Q: What is the target, and what is the starting design?

A: The target is a lipoyl-binding domain-containing protein from a Myxococcales bacterium, possibly just one domain of it. The binder is a nanobody, numbered sequentially along its chain. All structures and binding effects here are computed, not measured.

Target sequence: MPGKVLQVLVEAGAEVTRGQPLVIVEAMKMEHTIAAPFDATVRALLVAALDQVDADQPLVELEAIEST

Starting nanobody: QVQLQESGGGLVQPGGSLRLSCAASGSVSSIRYTGWYRQPPGKQREWVATISKRGDTWYADSVKGRFAISRDNAKNTVYLQMNDLKPEDTAVYYCNATLISGISWGQGTQVTVSS

Co-folded model of the target and the binder:
Amino acid sequence: MPGKVLQVLVEAGAEVTRGQPLVIVEAMKMEHTIAAPFDATVRALLVAALDQVDADQPLVELEAIEST
Amino acid sequence: QVQLQESGGGLVQPGGSLRLSCAASGSVSSIRYTGWYRQPPGKQREWVATISKRGDTWYADSVKGRFAISRDNAKNTVYLQMNDLKPEDTAVYYCNATLISGISWGQGTQVTVSS
Repeated sequence: MPGKVLQVLVEAGAEVTRGQPLVIVEAMKMEHTIAAPFDATVRALLVAALDQVDADQPLVELEAIEST
Repeated sequence: QVQLQESGGGLVQPGGSLRLSCAASGSVSSIRYTGWYRQPPGKQREWVATISKRGDTWYADSVKGRFAISRDNAKNTVYLQMNDLKPEDTAVYYCNATLISGISWGQGTQVTVSS
């Protein structure tokens, strides 16, 4: 998704819940919310607020938390 | 440069309600997002709800339909209305504020749901 990172709402190492907003990106003058697709640990943040990003650029690395 | 103070916690019976407040001071105009989190006894802190400066809201599935996050800009305060409380909602509740420069956390308020 080409655009600009408006905000990163989590820190590396944090546990995140499915649906939790992680990163907000502005593209074509609209805000897009990148939410956790499942419960996970944030392995790495690949971007910071105000970064320009290209299409297909990964924003965050997640490690899924096994549901038991 | 932002300070957060939670309040409104307490002891409540199952099925009861509480309203938590997260009052902000300092550089309050710089806050872009405010979130509520909770840490149950012996467990890691987990996300509950988030509200944006524009009023958009997001909720964890476990609280959707029971909790409502809201904001009073005149008071620089974000609320968490908690309805139909259950024992599993027992936790220390924290708010945080997200600014361009980073994230600030409050000190927490205890919510205990017990019959």

Q: How does the nanobody sit?

A: Its CDR1 and CDR3 loops meet around the target's Gln7, and CDR3 extends to target residues Val10, Glu11, Ala49 and Leu50. CDR2 reaches the target's Pro21, Glu31 and Thr33. In the framework, Trp47 lies against the target loop from Thr17 to Pro21, and Gln44 hydrogen-bonds to the target's Glu15. Each mutation alters the binder and is compared with the baseline, the best design so far.

Q: Ile103 in CDR3 rests against the target's Val10 and Glu11. Will I103A let the binder engage the target more strongly?

A: No, far less strongly in the prediction, and no reliable pose emerges. Alanine's lone methyl probably leaves Val10 and the carbon stem of Glu11 uncovered.

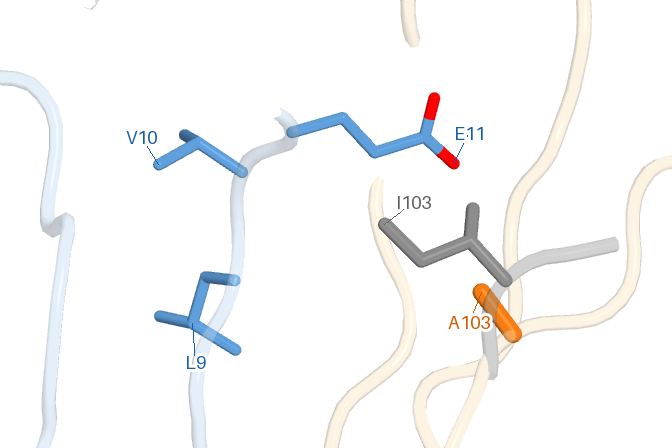
I103A near the target's Leu9, Val10 and Glu11, with the old side chain gray, the new one orange and target residues blue. In every panel, a dashed line is a polar contact in that particular model; only those that persist from model to model count as bonds in the text.

Q: Tyr33 in CDR1 lies against the target's Gln7, Leu9 and Ile24. Is the binder worse after Y33W?

A: Yes, it is predicted to bind much worse, and its placement becomes uncertain. Tryptophan is aromatic too, but its double ring may be too bulky for the space among those residues.

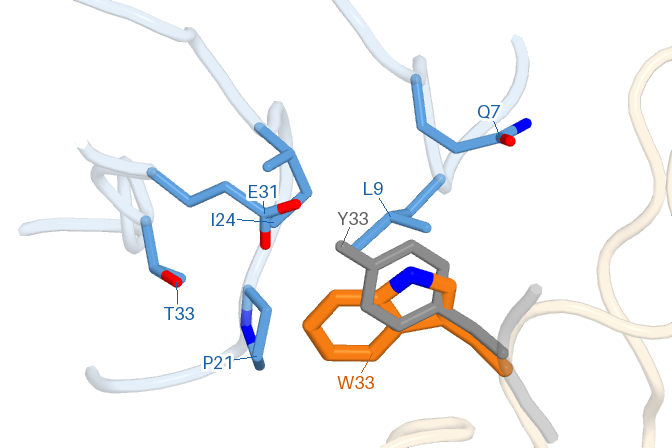
Y33W with the target's Gln7, Leu9, Ile24 and nearby residues.

Q: Any binding benefit from Y33E, which puts an acid where the ring meets Gln7, Leu9 and Ile24?

A: None. It is a large predicted liability, with no dependable pose. Glutamate lacks a flat packing face, and burying its charge beside leucine and isoleucine would probably be costly.

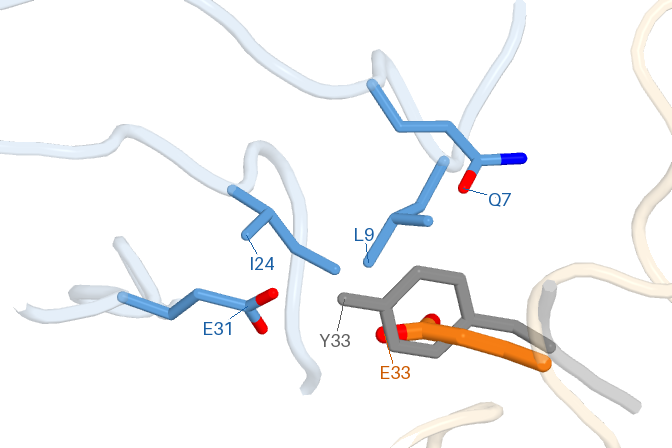
Y33E beside the target's Gln7, Leu9, Ile24 and Glu31.

Q: Will Y33H, with a smaller ring against the same three target residues, strengthen engagement?

A: No, modelled binding is far weaker, and the complex is unresolved. Histidine is shorter and more polar, so it may cover this largely nonpolar patch poorly.

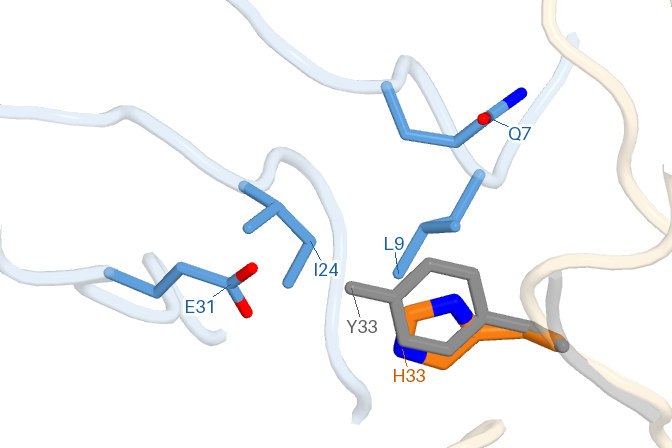
Y33H near the target's Gln7, Leu9, Ile24 and Glu31.

Q: I103L swaps the isoleucine on the target's Val10 and Glu11 for its isomer. Is the binder worse for it?

A: Yes, much worse by prediction, with no trustworthy placement. Leucine has the same size but branches one carbon farther out, which suggests that shape matters here as well as hydrophobicity.

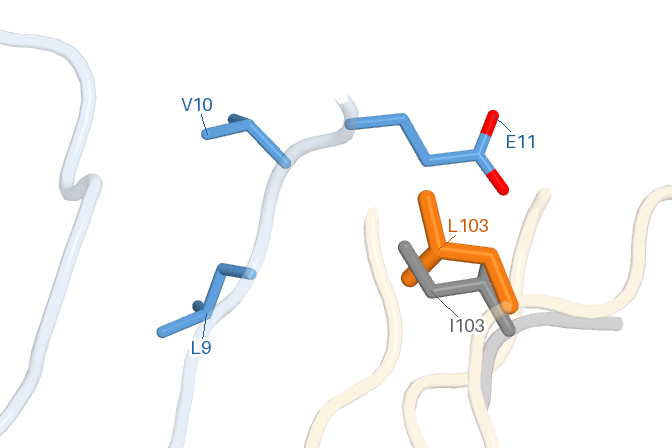
I103L alongside the target's Leu9, Val10 and Glu11.

Q: Arg32 in CDR1 hydrogen-bonds to the target's Gln7 and the backbone of its Leu6. Any benefit from R32D?

A: None. The computed penalty is large, and the pose is in doubt. Aspartate is much shorter and cannot donate side-chain hydrogen bonds, so it probably cannot replace those links.

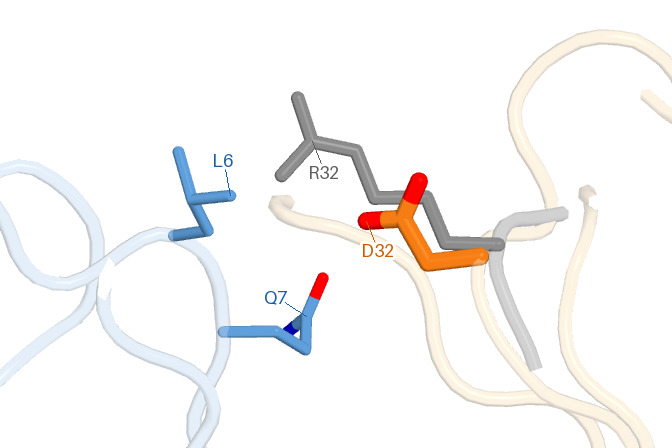
R32D overlaid on the baseline pose, with the target's Leu6 and Gln7.

Q: Will Y33K, placing lysine where tyrosine touches the target's Gln7, Leu9 and Ile24, tighten the interaction?

A: No, it is expected to be far weaker, and no convincing complex forms. A flexible chain with a charged tip seems a poor substitute for a rigid, neutral ring.

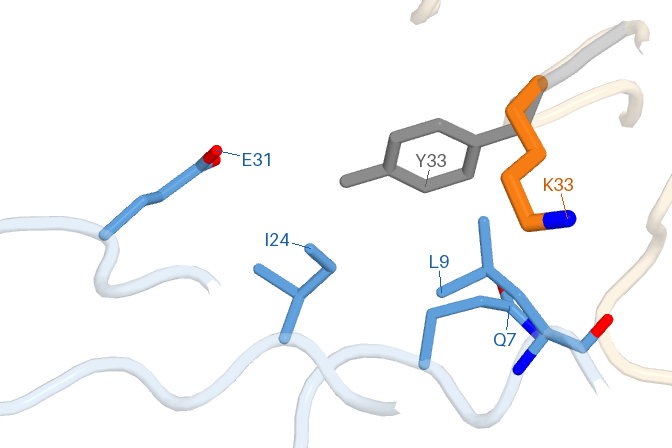
Y33K overlaid on the baseline pose, with the target's Gln7, Leu9, Ile24 and Glu31.

Q: Ile100 in CDR3 contacts the target's Ala49 and Leu50. Does I100E make a worse binder?

A: Yes, predicted binding falls sharply, leaving no reliable pose. Both target side chains are nonpolar and offer a carboxylate nothing to make up for the water it would shed.

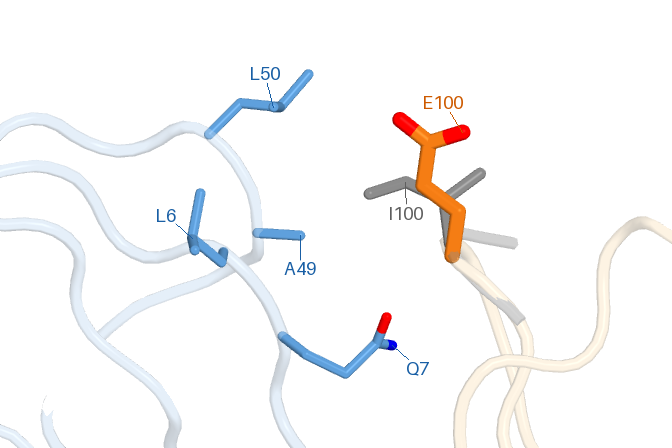
I100E with the target's Leu6, Gln7, Ala49 and Leu50.

Q: Any benefit from I103M, an unbranched side chain in place of the isoleucine on Val10 and Glu11?

A: None. It is a predicted liability, though the binder keeps a defined pose. Met103 touches both target residues and adds Leu9. The binder's Thr98 also reaches Leu9, while its Trp47 loses the target's Thr17. Methionine's flexibility may let it adapt where leucine cannot, while still fitting less well than isoleucine.

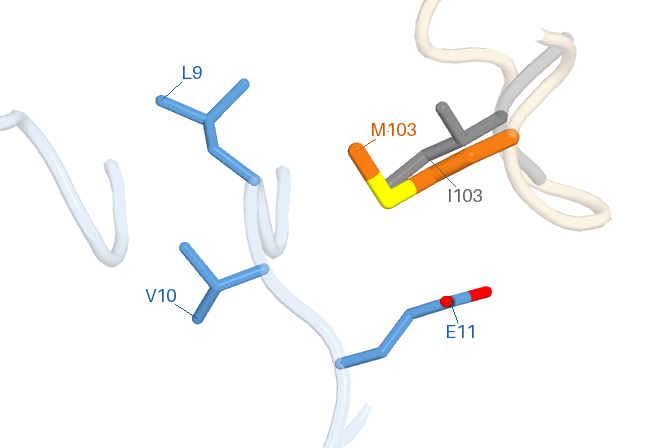
I103M beside the target's Leu9, Val10 and Glu11.

Q: Leu99 in CDR3 hydrogen-bonds through its backbone to the target's Gln7. Will L99F make the binder hold more strongly?

A: No, less strongly in the model. The backbone bond survives, and the binder's Thr98 gains contact with the target's Leu9. These contacts don't explain the decline.

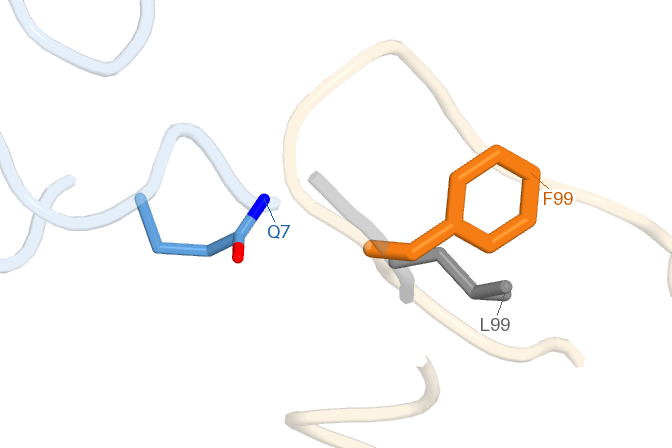
L99F near the target's Gln7.

Q: Trp58 in CDR2 covers the target's Pro21 and Thr33. Is the binder worse after W58I?

A: Yes, it is computed to bind far worse, with no settled position on the target. Proline rings often stack well against aromatic faces, and the smaller isoleucine probably cannot supply that broad surface.

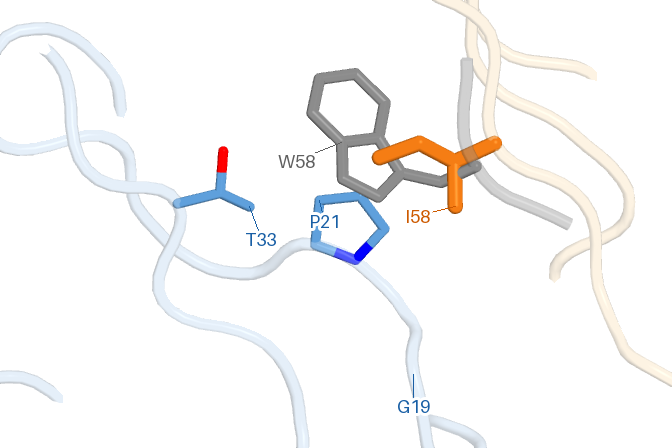
W58I with the target's Gly19, Pro21 and Thr33.

Q: Any benefit from L99Y, at the residue whose backbone bonds to the target's Gln7?

A: None. Predicted binding weakens. Tyr99 keeps that bond and adds no target contact. Since phenylalanine also does worse, an aromatic ring may suit the loop's own conformation less well than leucine, though the contacts cannot show this.

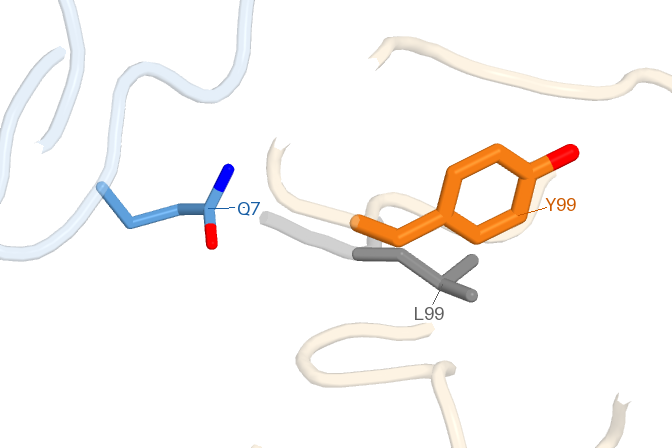
L99Y next to the target's Gln7.

Q: Will I100L, moving the branch of the side chain on the target's Ala49 and Leu50, improve engagement?

A: Yes, the binder is predicted to engage more strongly, and this design becomes the baseline. Leu100 touches Leu50 but no longer Ala49, so added contact is not the explanation. Leucine stays nonpolar, unlike glutamate, and may sit more comfortably against Leu50.

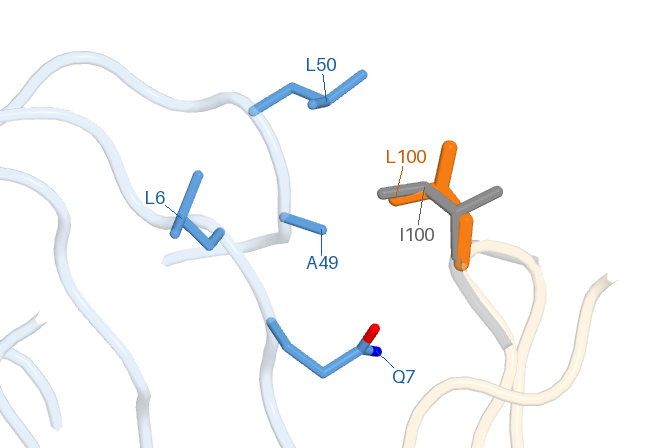
I100L among the target's Leu6, Gln7, Ala49 and Leu50.

Q: Thr98 in CDR3 rests on the target's Gln7. Does T98E bind worse than the baseline carrying I100L?

A: Yes, much worse in the prediction, and no credible pose remains. Glutamate is longer and charged, and probably fits badly between Gln7 and the nonpolar Leu9 nearby.

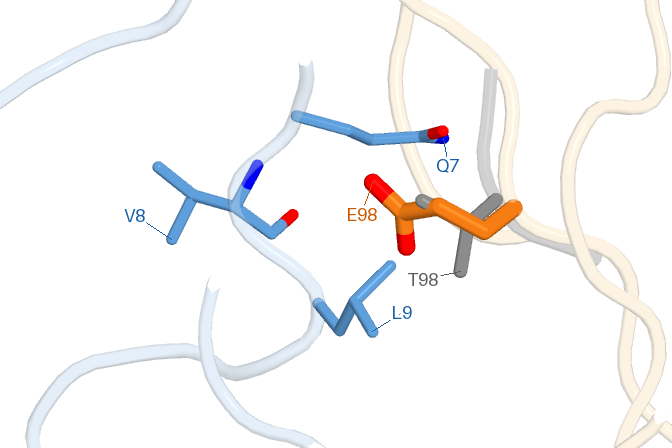
T98E by the target's Gln7, Val8 and Leu9.

Q: Any benefit from T98I, which makes that residue on Gln7 nonpolar?

A: Yes, a predicted benefit, so T98I joins I100L in the baseline. Ile98 keeps the target's Gln7 and reaches Leu9, and the binder's framework Tyr37 gains a hydrogen bond to the target's Gln20. Isoleucine branches next to the backbone as threonine does, so it probably preserves the local shape while adding hydrophobic surface.

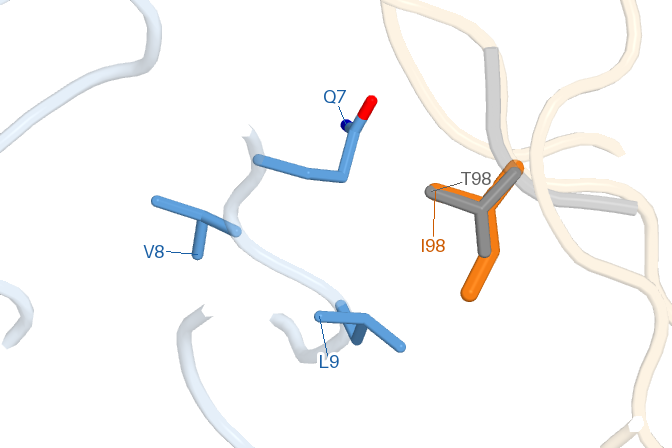
T98I with the target's Gln7, Val8 and Leu9.

Q: Ile98 now lies against the target's Gln7 and Leu9. Will I98M give stronger engagement?

A: No, modelled binding is far weaker, and the placement is unreliable. Methionine is nonpolar but, like glutamate, long and unbranched near the backbone. The position appears to prefer a compact, beta-branched residue.

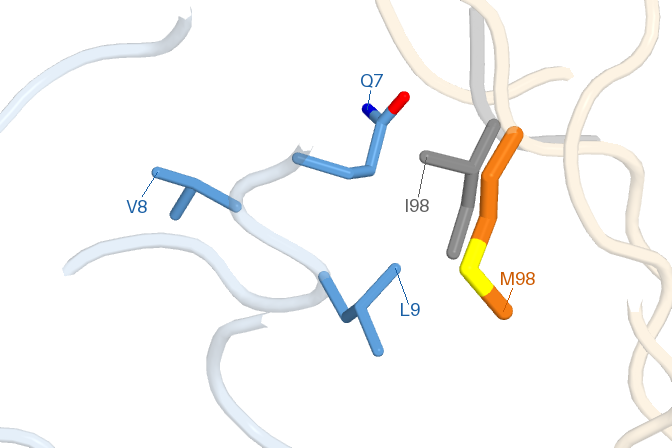
I98M near the target's Gln7, Val8 and Leu9.

Q: Arg54 in CDR2 forms a salt bridge with the target's Glu31. Is the binder worse after R54Q?

A: Yes, it is expected to bind worse. The complex holds together, but Gln54 makes no consistent contact with the target. Shorter and neutral, glutamine cannot form the ion pair, which likely accounts for the loss.

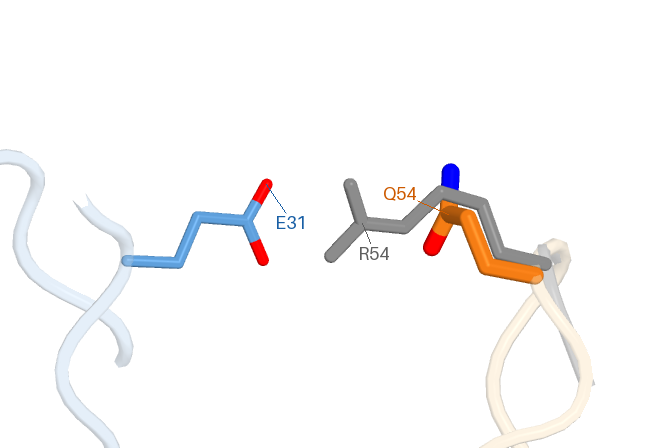
R54Q and the target's Glu31.

Q: Any benefit from Y33R, replacing the tyrosine on the target's Gln7, Leu9 and Ile24?

A: None. It is a large computed liability, with no well-defined pose. Arginine has a flat end group, but its charge probably suits this patch poorly, as with lysine and glutamate.

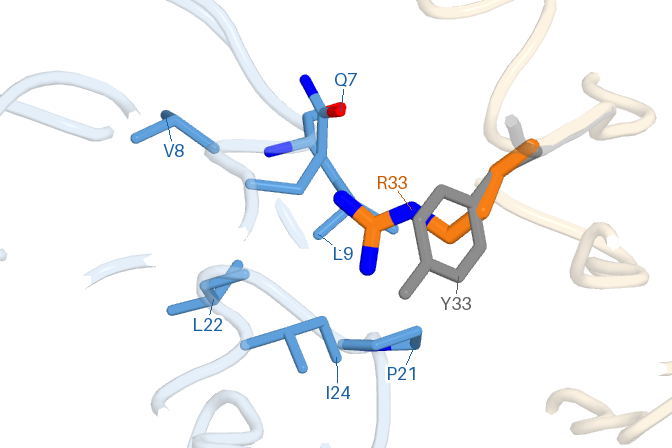
Y33R overlaid on the baseline pose, with the target's Gln7, Leu9, Ile24 and neighboring residues.

Q: Which design comes out best overall?

A: The one carrying T98I and I100L. It is predicted to bind better than the start, with moderate confidence in its interface. In this model the binder's Thr50 also touches the target's Pro21, and its Asp61 forms a salt bridge with the target's Arg18. Its Gln44 still touches the target's Glu15, but without the hydrogen bond.

Final nanobody: QVQLQESGGGLVQPGGSLRLSCAASGSVSSIRYTGWYRQPPGKQREWVATISKRGDTWYADSVKGRFAISRDNAKNTVYLQMNDLKPEDTAVYYCNAILLSGISWGQGTQVTVSS

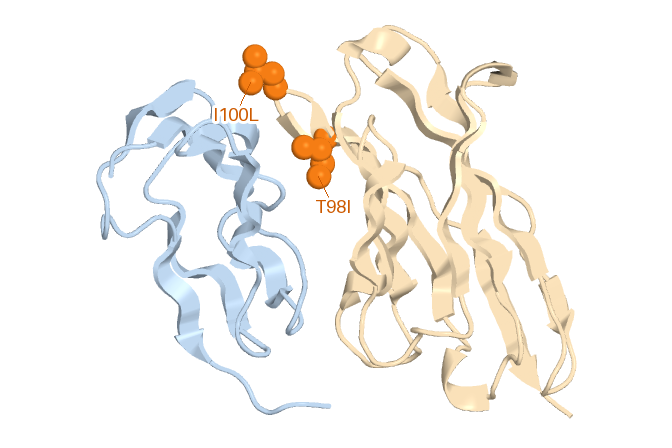
The whole final complex, with the target pale blue, the binder pale orange and the side chains changed by T98I and I100L as orange spheres.

Q: What does this target want from a binder?

A: The predictions favor closely fitted, uncharged side chains over the target's Gln7, Leu9 and Ile24: tyrosine at binder position 33 and isoleucine at 98. They favor leucine at 100 against the target's Leu50, isoleucine at 103 against its Val10 and Glu11, and tryptophan at 58 across its Pro21 and Thr33. Leucine is preferred to phenylalanine or tyrosine at 99, where the backbone makes the contact.

Positive charge is favored where it has a partner, with the binder's Arg32 bonding to Leu6 and Gln7, and its Arg54 pairing with Glu31. Framework contacts such as those of Trp47 appear in the model, but no mutation tests them.

The predictions argue against charge at 33, acids at 32, 98 and 100, and shrinking 58 or 103. Similar chemistry does not guarantee a fit either: tryptophan and histidine fare badly at 33, and exchanging isoleucine for leucine improves predicted binding at 100 but greatly weakens it at 103.